Target: Coenzyme PQQ synthesis protein D (PqqD), from Thermoactinomycetaceae: MKLALPDHVQISEVDGKYVLLDCRGNFFYTVSQSGAEFIEQVRQHGDMRRAIEKISMDHLVLFERVQDEMTSFADHLIQKGLLIKT
Starting binder, a nanobody, numbered sequentially along the chain: QVQLVQSGGGLVQAGGSLRLSCAASVRTSRINGIGWYRQAPGKQRELVADIVNPDMETYADSGKGRFTISRDNAKNTVYLQMNRLKPEDTAVYYCHAGTFKSITVEAWGQGTQVTVSS

Predicted complex (target, then binder):
Amino acid sequence: MKLALPDHVQISEVDGKYVLLDCRGNFFYTVSQSGAEFIEQVRQHGDMRRAIEKISMDHLVLFERVQDEMTSFADHLIQKGLLIKT
Amino acid sequence: QVQLVQSGGGLVQAGGSLRLSCAASVRTSRINGIGWYRQAPGKQRELVADIVNPDMETYADSGKGRFTISRDNAKNTVYLQMNRLKPEDTAVYYCHAGTFKSITVEAWGQGTQVTVSS
Repeated sequence: MKLALPDHVQISEVDGKYVLLDCRGNFFYTVSQSGAEFIEQVRQHGDMRRAIEKISMDHLVLFERVQDEMTSFADHLIQKGLLIKT
Repeated sequence: QVQLVQSGGGLVQAGGSLRLSCAASVRTSRINGIGWYRQAPGKQRELVADIVNPDMETYADSGKGRFTISRDNAKNTVYLQMNRLKPEDTAVYYCHAGTFKSITVEAWGQGTQVTVSS
């Protein structure tokens, strides 16, 4: 699955928290470190499977467990307009 | 079917605090997204805050820095802590839950009135 981060969405780290900035919206979002790593992978190459593989390797967690969590996370981001399917 | 029972709310002076509670009939860890909406008279229902698995929180700008959502899985309860309340926070607050597996199941709490006097 190919994904893209919309141009109006930025991610920042502030005091150990990861914040999504939506320049068009009336909302702000906090995400986990693994969520931020997923978003950064998508920003770089847009490949969901590659993102899941990297997170699985970096954290020594089974691919299928990371896949379940990141699939749910991606669905929520798409629902909120913070990620688009390409 | 998921049932959501709200508690908390009431009348408070501006600058005060309230904590809203939403107890779920299923383990909150099984609910992929749960949060709070509010509706003032003559206005559309709007998202205040939600918390979604695995670890994403959303906050409306109107409550920026004043509202905090949290989850206690041992009690199957989600909380909205509201600090430095303003009269414009006056509304009926609704708890909302949905799942994102193969079936979307929506549930709404009964609503609780929050009134902030100047």

The structures and binding outcomes below are all computed; no laboratory affinity measurement supports them.

## Variant 1: N32D/F100R

N32D/F100R and its consequence for complex formation with PqqD: a predicted gain. Binder residue 32 sits in CDR1, the first binding loop, where N32 only grazed the target's H76; D32 hydrogen-bonded to it. In CDR3, F100 had packed against H76 and Q79, whereas R100 kept Q79 and added a hydrogen bond to it. Charged side chains probably suited these polar neighbors better, though the pair cannot show which mutation mattered more. Both were carried forward into the template.

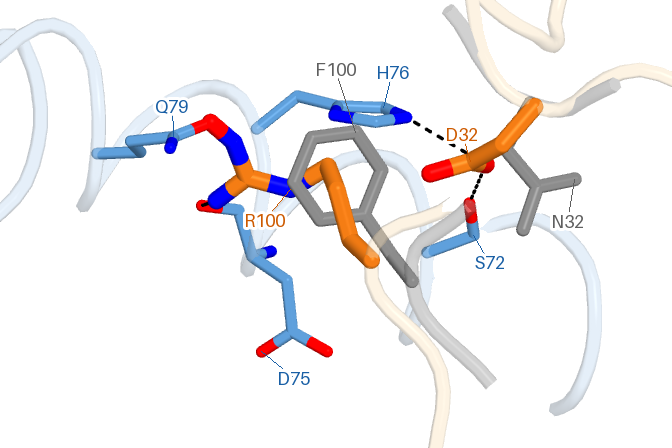
N32D and F100R in close-up, with the old side chains in gray, the new ones in orange and target residues S72, D75, H76 and Q79 in blue. In every panel, a dashed line is a polar contact in that particular model; the text follows the consensus of the predictions, so the two can differ.

## Variant 2: D32F/E57Q

Consider D32F/E57Q, which was predicted to worsen binding. In the template, D32 hydrogen-bonded to the target's H76, while E57, in CDR2, paired backbone to backbone with T30 and made a further hydrogen bond to it. The variant gave no trustworthy modelled pose, so its new contacts could not be read. Phenylalanine cannot replace aspartate's charge, which may have hurt, but the E57Q change was not tested apart from it. The template stayed unchanged.

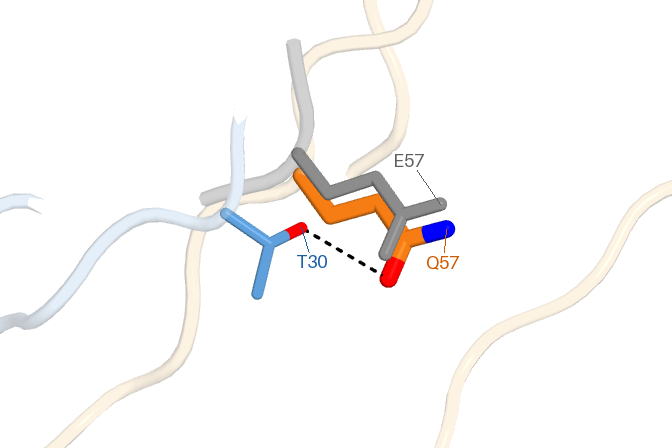
E57Q in close-up, with target residue T30.

## Variant 3: P54D

According to the prediction, P54D made the binder better at holding the target. In CDR2, P54 had packed on the target's F73; D54 gave that up and merely brushed S32. Nearby, the binder's N53 gained a hydrogen bond to S72, and D55 paired its backbone with S32, although its negative charge lay close to the target's E69. The gains around position 54 may have outweighed the lost packing, but the contacts explain the result only partly. D54 joined the template.

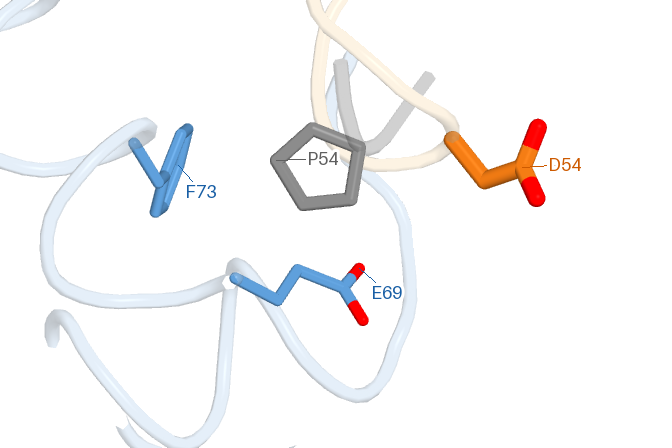
P54D in close-up, with target residues E69 and F73.

## Variant 4: Y59D

Due to Y59D, the interaction was predicted to be severely undermined. Y59, at the end of CDR2, paired its backbone with the target's F28 and laid its ring against the same residue. With D59, no reliable pose emerged. A likely reason is that a charged side chain is a poor partner for a phenylalanine ring. Y59 was kept.

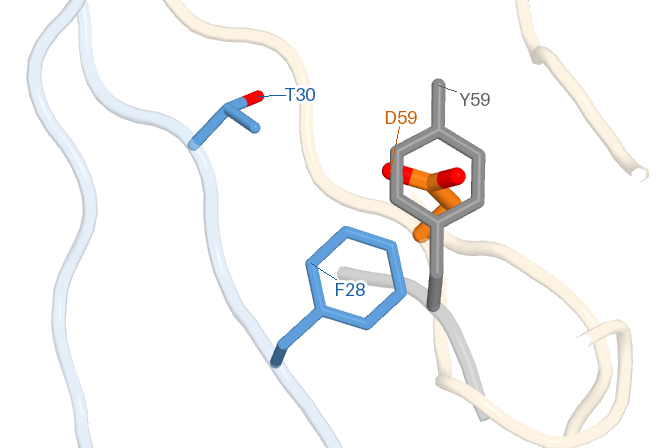
Y59D, laid onto the earlier design's pose, with target residues F28 and T30.

## Variant 5: D50E/Y59S

Predicted interface of D50E/Y59S against the target: likely far worse than that of the template. D50, in CDR2, had formed a salt bridge with the target's K80, and Y59 had covered F28. No dependable pose was available for the variant. Glutamate keeps the negative charge, while serine is far too small to replace a tyrosine ring, so Y59S is the more suspect half; the pair does not prove it. Neither mutation was kept.

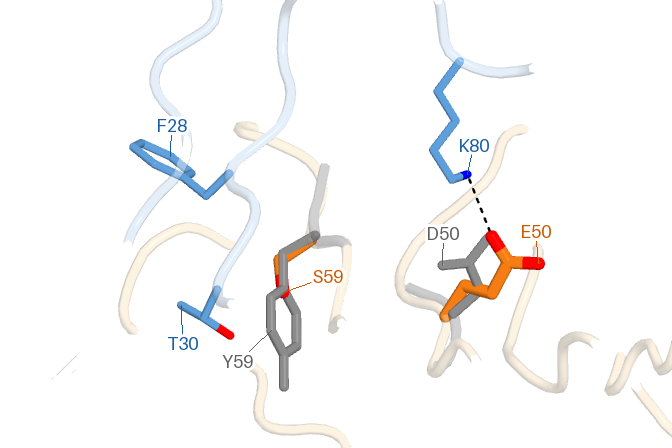
D50E and Y59S in close-up, with target residues F28, T30 and K80.

## Variant 6: D54Y/D55A

D54Y/D55A and its consequence for complex formation with the target: a large predicted loss. D54 had scarcely touched the target's S32. D55 paired its backbone with S32 and packed on E69 and F73, despite sharing E69's negative charge. The variant's pose was too uncertain to interpret. Tyrosine is much bulkier than aspartate and may not have fitted, but the two changes cannot be separated here. The template kept both aspartates.

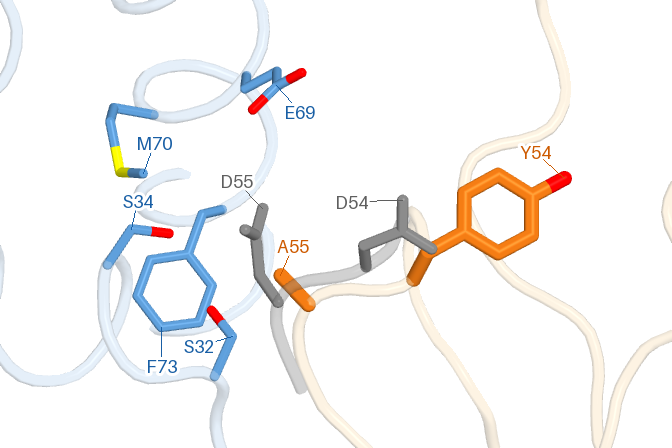
D54Y and D55A in close-up, with target residues S32, S34, E69, M70 and F73.

## Variant 7: D55T

Consider D55T, which was predicted to leave binding about the same. T55 preserved the backbone pairing with the target's S32 and the packing on F73. It lost contact with E69, and with it the clash of like charges. Elsewhere, the binder's D32 no longer packed on H76. Relief at E69 may have been offset by that loss. With no clear advantage, D55 remained in the template.

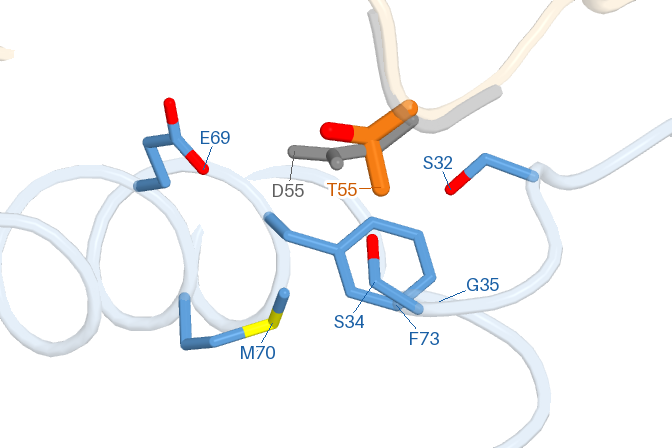
D55T in close-up, with target residues S32, S34, G35, E69, M70 and F73.

## Variant 8: E57Y/R100L

According to the prediction, E57Y/R100L made the binder worse at holding the target. Y57 retained the backbone pairing with the target's T30. In CDR3, R100 had by now formed a salt bridge with D68 and packed on S72; L100 packed on Q79 instead. M56 gained a contact with L82, while D32 lost its packing on H76. Leucine cannot make a salt bridge, a plausible cost, though E57Y may have contributed. Both mutations were dropped.

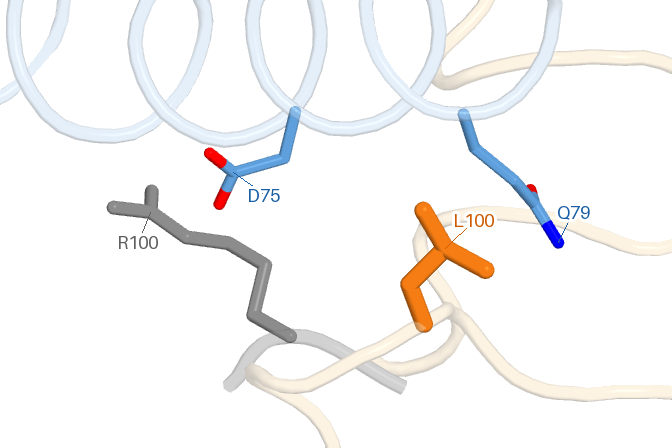
R100L, with the old binder laid onto the new pose, and target residues D75 and Q79.

## Variant 9: T58N/Y59W

Due to T58N/Y59W, the interaction was predicted to be severely undermined. T58, in CDR2, had packed on the target's F27 and Y29 and hydrogen-bonded to K80; its neighbor Y59 covered F28. No pose was firm enough to show what replaced these contacts. Tryptophan is aromatic like tyrosine but larger, so size may have been the difficulty, unless T58N was to blame. The template kept T58 and Y59.

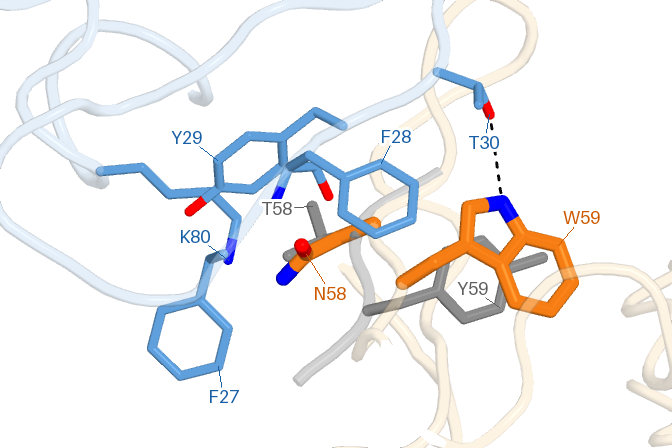
T58N and Y59W in close-up, with target residues F27, F28, Y29, T30 and K80.

## Variant 10: N53Y/D55S

Predicted interface of N53Y/D55S against the target: likely far worse than that of the template. N53, in CDR2, had hydrogen-bonded to the target's S72, and D55 had kept its contacts with S32, E69 and F73. The model offered no credible pose. Because D55T, another small hydroxyl residue, had been tolerated, suspicion falls on the bulky tyrosine at 53, though this pair does not isolate it. Neither change was retained.

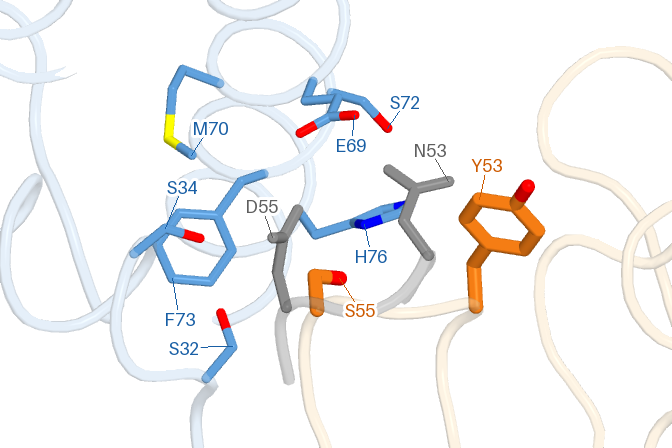
N53Y and D55S in close-up, with target residues S32, S34, E69, M70, S72, F73 and H76.

## Variant 11: D55G/M56L

D55G/M56L and its consequence for complex formation with the target: a predicted loss. G55 lost the pairing with the target's S32 and only skimmed T30. M56, which had packed on Y29, V31, F73, L77 and K80, became L56 and kept just Y29, L77 and K80. D54 gained packing on F73 and a hydrogen bond to H76, but N53 lost S72. The smaller side chains probably left less of the surface covered; their separate effects were unresolved. The template was unchanged.

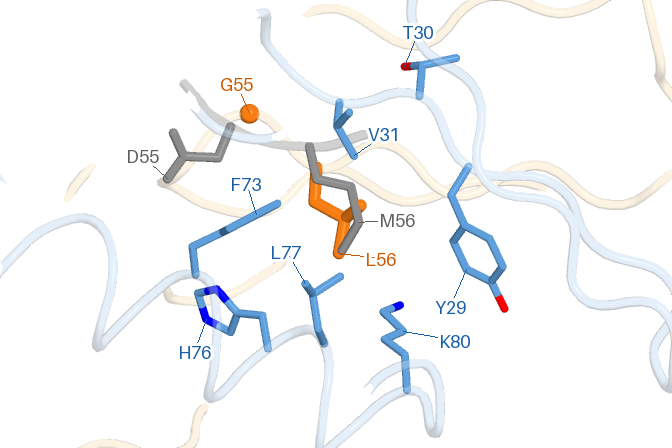
D55G and M56L in close-up, with target residues Y29, T30, V31, F73, H76, L77 and K80.

## Variant 12: D55N

Consider D55N, which was predicted to leave binding about the same. N55 held the backbone pairing with the target's S32 and the packing on E69 and F73, and added hydrogen bonds to S32 and E69. M56 also reached L82. Removing the like charge near E69 looked favorable, yet the extra contacts brought no clear predicted benefit. D55 stayed.

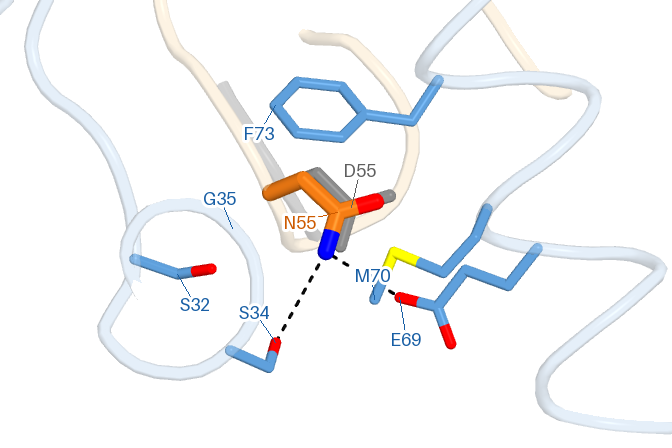
D55N in close-up, with target residues S32, S34, G35, E69, M70 and F73.

## Variant 13: V52S/T104P

According to the prediction, V52S/T104P made the binder better at holding the target. V52, in CDR2, had packed on the target's F73 and H76; S52 hardly met H76. Residue 104, in CDR3, had no steady target contact before or after. D54 gained a hydrogen bond to H76 and M56 packed there too, while D50 lost its salt bridge with K80, N53 lost S72 and D32 lost H76. The smaller serine may have made room at H76, but the contacts do not settle the matter or reveal what T104P did. Both mutations entered the template.

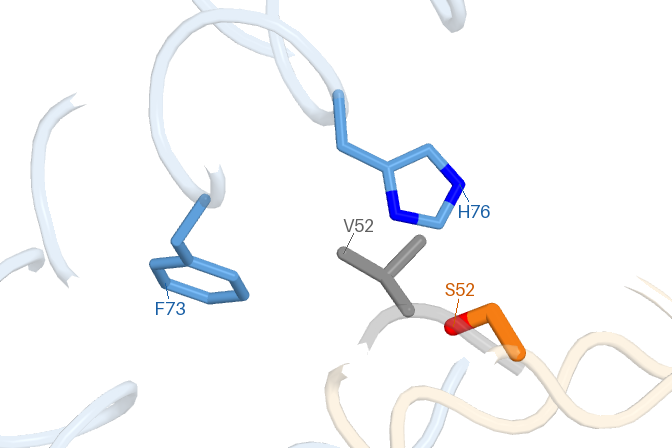
V52S in close-up, with target residues F73 and H76.

## Variant 14: D54Q

Due to D54Q, the interaction was predicted to be severely undermined. D54 had hydrogen-bonded to the target's H76; Q54 packed on S72 instead. The D50 salt bridge with K80 returned, S52 packed on H76 and M56 reached L77, yet these did not compensate. Glutamine is polar but uncharged, so the negative charge beside the histidine was probably valuable. D54 was kept.

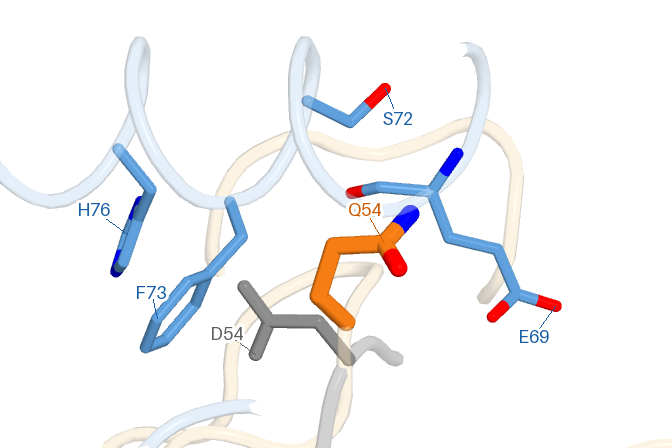
D54Q in close-up, with target residues E69, S72, F73 and H76.

## Variant 15: M56L

Predicted interface of M56L against the target: likely far worse than that of the template. M56 had packed on the target's Y29, V31, H76 and K80. L56 held Y29 and K80 and picked up L77, but lost V31 and H76. Leucine is equally greasy but shorter, so reach may have mattered more than hydrophobicity. The template kept M56.

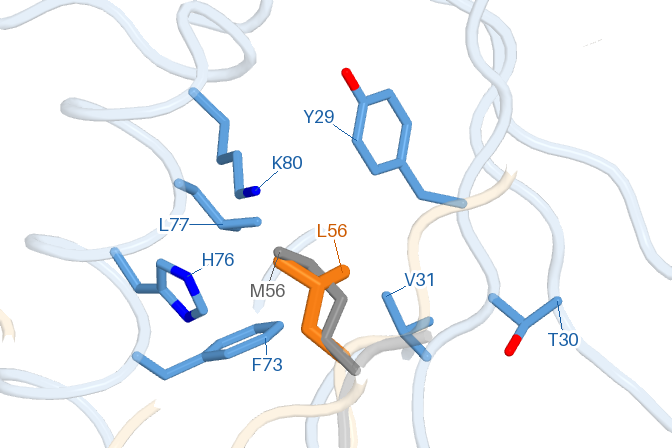
M56L in close-up, with target residues Y29, T30, V31, F73, H76, L77 and K80.

## Variant 16: S52N

S52N and its consequence for complex formation with the target: a large predicted loss. S52 had hardly met the target's H76, whereas N52 packed on it. M56 in turn gave up H76 for L77, and Y59 gained T30. The larger asparagine may have crowded M56 away from the histidine. S52 remained in place.

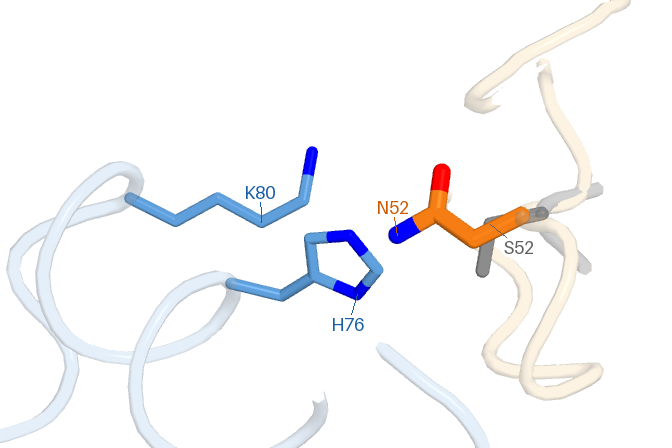
S52N in close-up, with target residues H76 and K80.

## Variant 17: Y59M

Consider Y59M, which was predicted to worsen binding. M59 preserved both the backbone pairing with the target's F28 and the packing on it, but E57 lost its hydrogen bond to T30. Methionine lacks tyrosine's aromatic ring, which may have made it a poorer partner for F28. Y59 was retained.

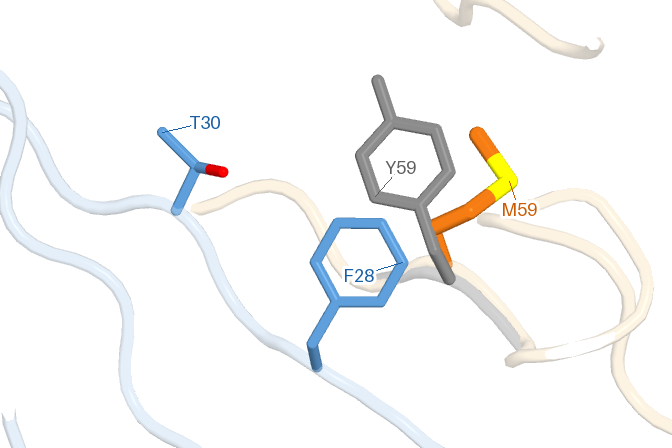
Y59M in close-up, with target residues F28 and T30.

## The best design and what this target wants

The best design was the template carrying N32D, F100R, P54D, V52S and T104P, predicted to be far better than the start: QVQLVQSGGGLVQAGGSLRLSCAASVRTSRIDGIGWYRQAPGKQRELVADISNDDMETYADSGKGRFTISRDNAKNTVYLQMNRLKPEDTAVYYCHAGTRKSIPVEAWGQGTQVTVSS

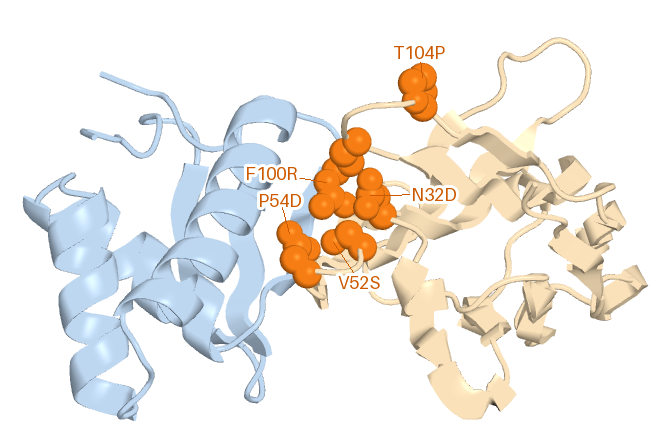
The whole final complex, with the target in pale blue, the binder in pale orange and the side chains that differ from the start as orange spheres.

The predictions favored a binder whose CDR2 lies along the target's strand from F27 to V31 and reaches the helix residue H76. Y59 was the clearest anchor: aspartate and methionine both fared worse there alone, and serine and tryptophan failed in pairs. Tyrosine is the choice to keep against F28. Position 56 wanted methionine's length, since leucine lost ground alone and in a pair.

Near H76, position 54 favored aspartate over proline and glutamine, and tyrosine failed there in a pair. Position 52 seemed to want a small side chain: asparagine was harmful alone, while serine's advantage over valine came alongside T104P. Position 55 was forgiving, accepting threonine or asparagine while the backbone pairing with S32 survived.

Other lessons are more tentative. Aspartate at 32 and arginine at 100 arrived together, and their replacements were also tested only in pairs. N53, E57 and T58 are prudent to keep, but no variant isolated them. The D50 salt bridge with K80 appears dispensable, as it was absent from the best design. The framework contacts of L47, A60, D61 and K64 with the strand and its adjoining loop were never varied. Above all, the predictions advise against charge facing F28, bulk at position 52 and a shortened side chain at 56.